User: Which surface does this 76-residue minibinder cover on its target, a bacterial MarR family winged helix-turn-helix transcriptional regulator?

Target: MLDPLRNSTWRLFLTAHTRLIARIEQNLTAAKLPPLEWYDVLFALKEAEGYRLRLSELAERVLLSRSNLTRLVDRLEKAELLRREPCPSDRRGTFAILTETGLTMQQQMWVVYSEGIADYFASHLNDDEVKTLQVIFQRLLGVAD

Starting binder: SPDDADTPAGLRFELELALESHLFQYEAELAWAKVQAEDAGLDEVSPEDLAEIWDVYVENVRNAVADYERKLAALQ

The predicted pose of the binder on its target:
Amino acid sequence: MLDPLRNSTWRLFLTAHTRLIARIEQNLTAAKLPPLEWYDVLFALKEAEGYRLRLSELAERVLLSRSNLTRLVDRLEKAELLRREPCPSDRRGTFAILTETGLTMQQQMWVVYSEGIADYFASHLNDDEVKTLQVIFQRLLGVAD
Amino acid sequence: SPDDADTPAGLRFELELALESHLFQYEAELAWAKVQAEDAGLDEVSPEDLAEIWDVYVENVRNAVADYERKLAALQ
């Protein structure tokens, strides 16, 4: 049975994530930059080998349904932040490839995103608290020490 | 599963957070579409873009509610 302290901590974790992300979203809007969900796609492509991923792989990395990803990729391509290429080995497969404009956009968004992380999350924590949280999150995610 | 997720109150709390997140995403998409329309010299966002943004939001809300209902039914 979950005790009140652990239950309230769990609810704070969920609420903090939702509300801190919302504040960063507001910062991007104020800077006239794309939504944070666009950043997730651009970043996933930037981290991928050759700046490319199959759409199926991209959907898994950004935790979107295939239909929602397709709609988002359509918008990103219209904005020239990525382009599509047919997969040579699978005529129904499609690669999404980060463009130079998309890389520049990701970098511009990172400036705002990282400032938000600093202001809303990191500045509230001292070094010992950050180290403790890191260990805790690694444990929860099953990452070896 | 998360400890509180197995109660009706916990499931409702998670639904409310998901709905809040989807609303913020919808508002951000609208704000960006207005920036793009302005940059293109348009008076307003195209009806097609507005419909697409709305359809994504509605689908996300429907999925969150369906997930909640599935989990709630599993408690019974």

Reply: Its first helix lies along the target's helical stretch from R11 to E25 and reaches the K32 to P35 loop and W38. Its second helix faces the target's basic R71, R75 and K78. All structures and binding effects here are computed, not measured. Each mutant is built on and compared with the template, the best design so far.

User: Binder A28, in the first helix, rests against target E25 and P35. True or false: A28I is predicted to outperform the template.

Reply: False, it is predicted to bind far worse. Isoleucine keeps those neighbors, but contacts shift along the helix: binder L17 loses target T15, and binder E29 loses target P35. The branched side chain probably pushes the helix out of place.

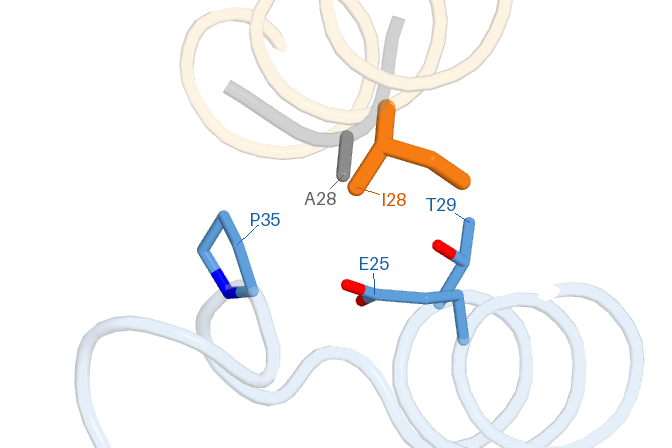
A28I beside target E25, T29 and P35, with the old side chain gray, the new one orange and target residues blue. Dashes in these pictures mark polar contacts in a single prediction; the text goes by what most predictions agree on, which may be fewer bonds.

User: Which way does affinity move with A28L plus D3E, at a binder loop position with no steady target contact?

Reply: Sharply downward, in the prediction. Binder E3 lies against target R11 and forms a backbone hydrogen bond with it. Leucine still meets target E25 and P35, and contacts shift much as with isoleucine, again suggesting too little room.

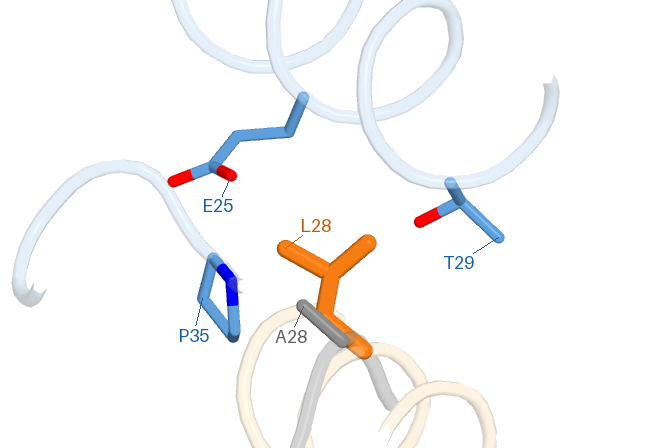
A28L with target E25, T29 and P35.

User: Binder E52, in the second helix, leans on target R71. Does E52L impair binding?

Reply: No, predicted binding is left about intact. Leucine has no lasting target contact, so the glutamate's contact seems dispensable. The template keeps E52.

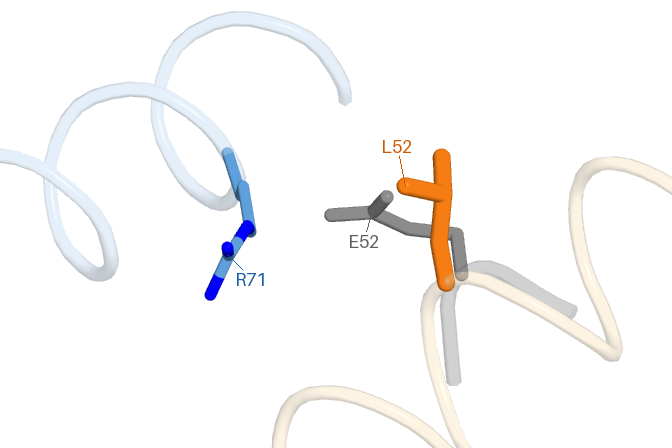
E52L with target R71.

User: Binder W32, in the first helix, nestles against target K32, L33, P34, P35 and W38. Is binding increased, decreased or unchanged with W32L?

Reply: Predicted binding is greatly decreased, and the mutant cannot be placed reliably on the target. Leucine probably cannot cover this largely nonpolar patch as a broad aromatic ring does.

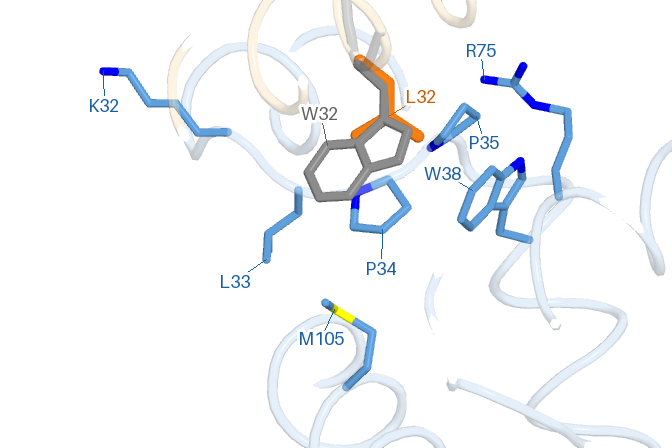
W32L laid onto the template's pose, with target K32 to P35 and W38.

User: Binder F13, in the first helix, touches target R11 and L14, while E59, in the second, forms a salt bridge with target R71. True or false: F13Y with E59Y should outperform the template.

Reply: False, it is predicted to underperform. Binder Y13 keeps target R11 and hydrogen bonds to T15 but loses L14. Binder Y59 gives up the salt bridge and only grazes target N68. Either loss could be responsible.

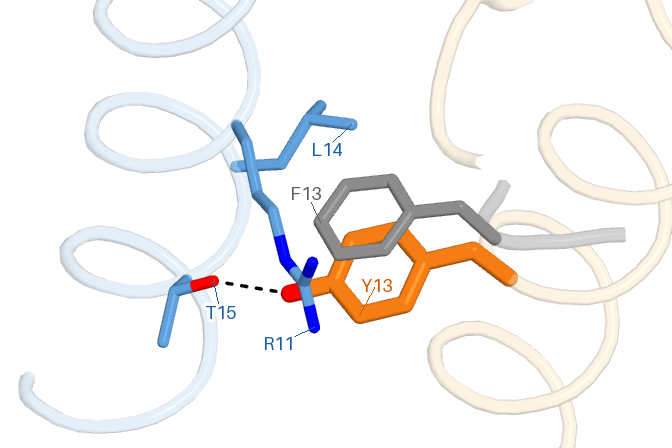
F13Y with target R11, L14 and T15.

User: In the first helix, binder L17 covers target L14, T15 and T18. Binder E29 touches target P35, hydrogen bonds to W38 and pairs with R75, though near the acidic E37. Where does affinity go with L17H, E29M and W32F?

Reply: Computed affinity falls steeply. Binder H17 loses target T15, binder F32 loses target P35, and binder M29 only brushes target P35 and E37. Losing the glutamate's polar bonds or the leucine's nonpolar surface may be costly, but the effects cannot be separated.

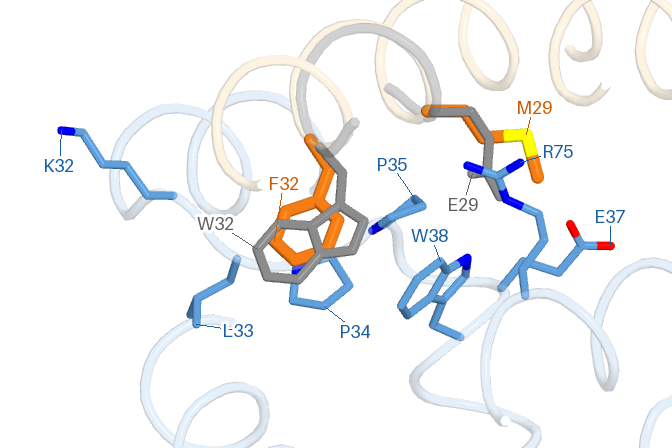
W32F and E29M with target K32 to P35, E37, W38 and R75.

User: Binder E14, in the first helix, skims target W10 and L14. Does E14Y impair binding when joined by E52I, opposite target R71?

Reply: Yes, modelled binding is impaired. Binder Y14 settles on target L14, I52 has no steady partner, and binder L17 and A28 lose target T15 and E25, respectively. Since E52L is neutral, the bulky tyrosine is the likelier cause, though isoleucine also suits helices less than leucine.

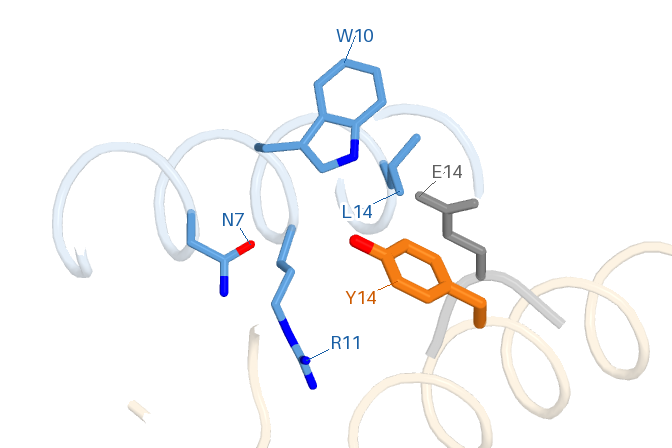
E14Y with target N7, W10, R11 and L14.

User: Binder loop residue D4 lightly touches target L2, N7 and R11. How would you classify D4G together with W32F, at the patch around target P34?

Reply: Predicted binding is increased, and this mutant becomes the template. Binder G4 grazes target N7, binder F32 holds the patch except for target P35, and binder Q25 gains target E37. A smaller ring evidently suffices, but the gain could come from either the ring or a more flexible loop.

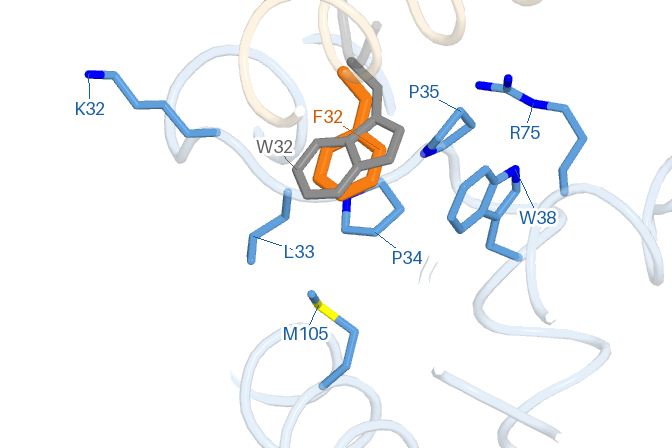
W32F with target K32 to P35, W38, R75 and M105.

User: Binder D3 now has a backbone hydrogen bond to target R11, and N60, in the second helix, skims target R66 and S67. True or false: D3E with N60V should beat the template.

Reply: False, the two are predicted to roughly tie, so the template stays. Binder E3 forms a salt bridge with target R11, while binder V60 remains peripheral. An ion pair on a mobile loop may add little.

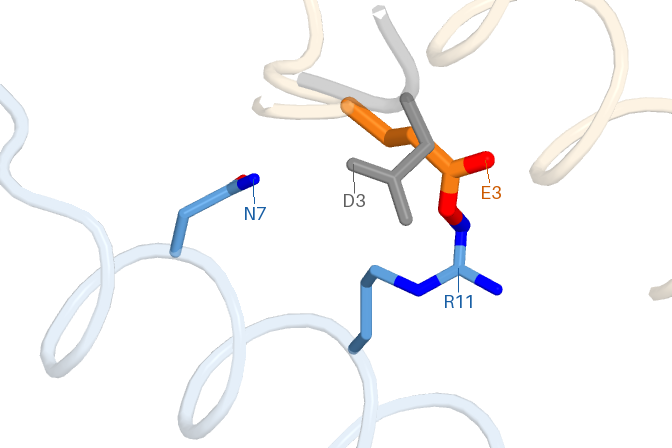
D3E with target N7 and R11.

User: Binder G4 grazes target N7, and binder F13 rests on target R11. Which direction does affinity take with G4D and F13R?

Reply: Far downward, by prediction. The restored aspartate still only grazes target N7, while binder R13 puts a positive charge beside target R11. Repulsion is a plausible cause, though losing the glycine may contribute.

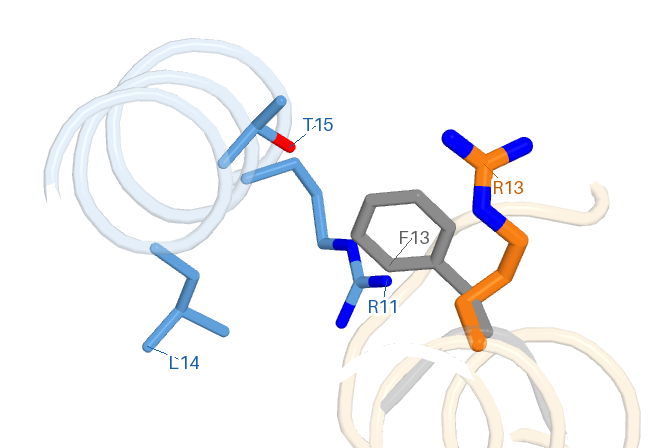
F13R with target R11, L14 and T15.

User: Binder F24, midway along the first helix, sits against target A22. Does F24T impair binding?

Reply: No, it improves predicted binding and joins the template. Threonine touches both target A22 and E25. A small polar side chain probably suits this partly polar surface better than a large hydrophobic ring.

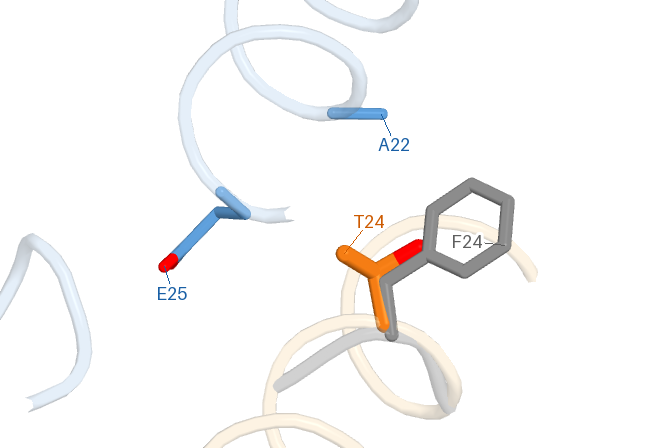
F24T with target A22 and E25.

User: Binder A5, in the loop, brushes target N7. Binder Q36, in the first helix, skims target W38, R75 and A79, and binder W54, in the second, has no steady target contact. Classify A5P, Q36L and W54R together.

Reply: Computed binding is increased, and all are carried forward. The proline lightly touches target L2 and N7, the leucine skims target W38 and A79, and the arginine finds no partner. Binder S1 gains a backbone hydrogen bond with target L2, as binder D3 loses its own with target R11. Proline may steady the loop, but no replacement is isolated.

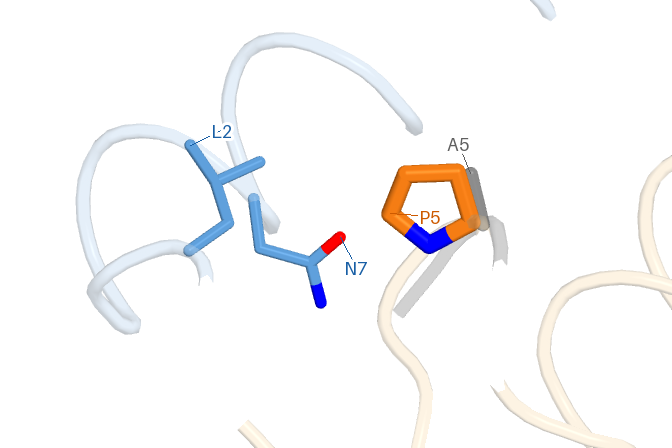
A5P with target L2 and N7.

User: Binder E20, in the first helix, touches target T18 and pairs with R19. Binder P5 grazes target L2 and N7, and binder F32 covers target K32 to P35 and W38. True or false: combining P5K, E20D and F32L should outperform the template.

Reply: False, it is expected to bind far worse, and no dependable bound arrangement emerges. The resemblance to W32L points to the missing ring, although the other replacements may add to the damage.

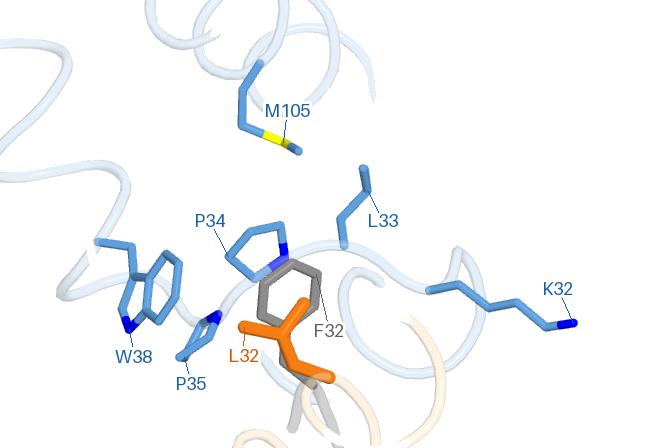
F32L with target K32 to P35, W38 and M105.

User: Binder L17 still covers target L14, T15 and T18, binder E29 bonds to target W38 and R75, and nearby binder A31 meets target T29. Where does affinity move with L17F, E29P and A31M?

Reply: Steeply downward in the prediction, with no trustworthy placement to show contacts. Proline likely distorts the helix while removing the glutamate's bonds, and the larger side chains may crowd the interface.

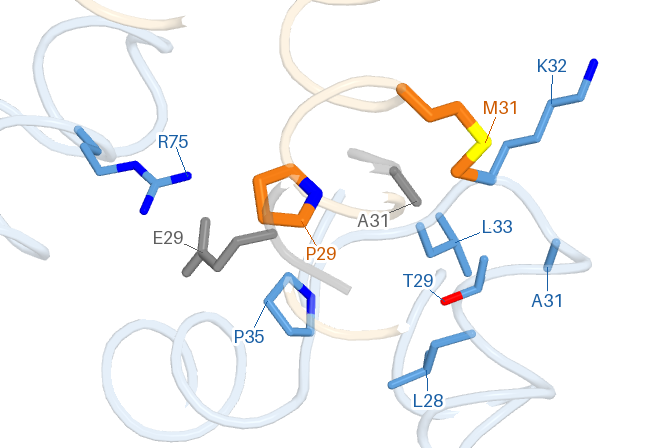
E29P and A31M with target T29, K32, L33, P35 and R75.

User: Binder L15, in the first helix, makes no consistent target contact. Does L15F impair binding?

Reply: No, modelled binding is essentially intact, and the template stays. Phenylalanine does not engage the target either, which probably explains the tie.

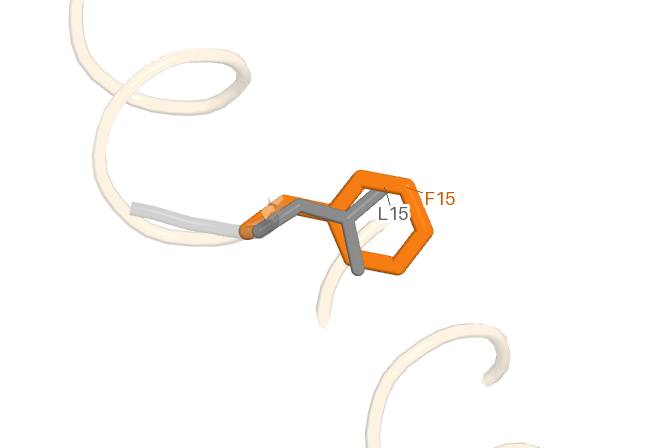
L15F, with no target residue close enough to draw.

User: Binder E20 lies against target T18 and forms a salt bridge with R19. How would you classify E20R?

Reply: Predicted binding is about unchanged, and the template keeps E20. The salt bridge gives way to like charges side by side, so the contacts do not explain the tie.

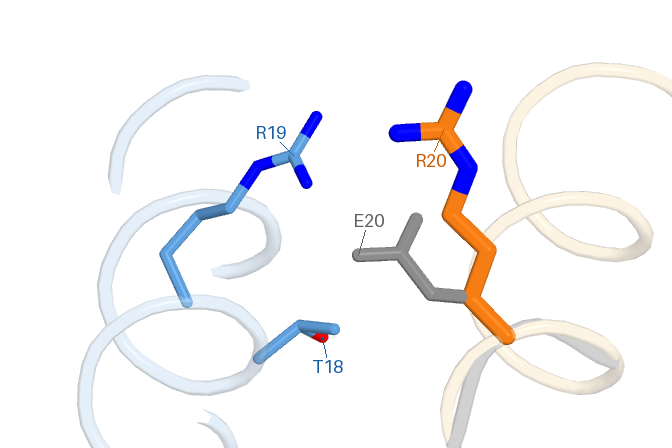
E20R with target T18 and R19.

User: Which design is best overall?

Reply: The template carrying D4G, A5P, F24T, W32F, Q36L and W54R. It is predicted to bind far better than the start, with a confidently modelled interface.

Final binder: SPDGPDTPAGLRFELELALESHLTQYEAELAFAKVLAEDAGLDEVSPEDLAEIRDVYVENVRNAVADYERKLAALQ

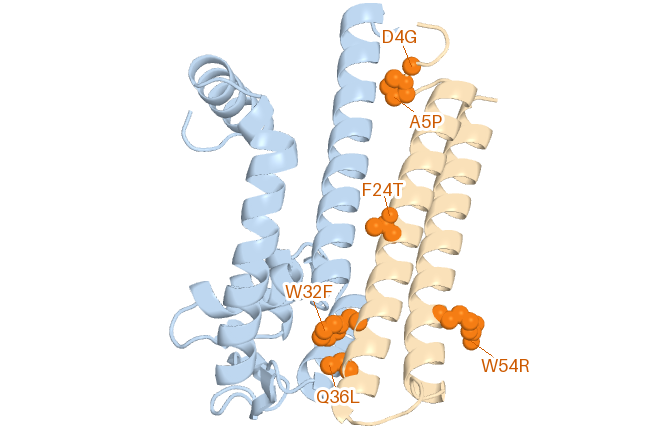
The final complex, with the target pale blue, the binder pale orange and side chains that differ from the start as orange spheres.

User: What does this target want from a binder?

Reply: Most clearly, the predictions favor an aromatic ring at binder position 32 against target K32 to P35 and W38, a small alanine at binder 28 beside target P35, and threonine over phenylalanine at binder 24, facing target A22 and E25.

Less certainly, since the evidence comes from combined replacements, they favor hydrophobic binder F13 and L17 around target L14, binder E29 bonding to target W38 and R75, and binder E59 pairing with target R71. Glycine and proline in the binder's opening loop may also help.

Binder positions 15, 20 and 52 tolerate the single replacements tried, without gain. The predictions argue against bulk at binder 28 and leucine at 32, and probably against positive charge at 13 and proline at 29.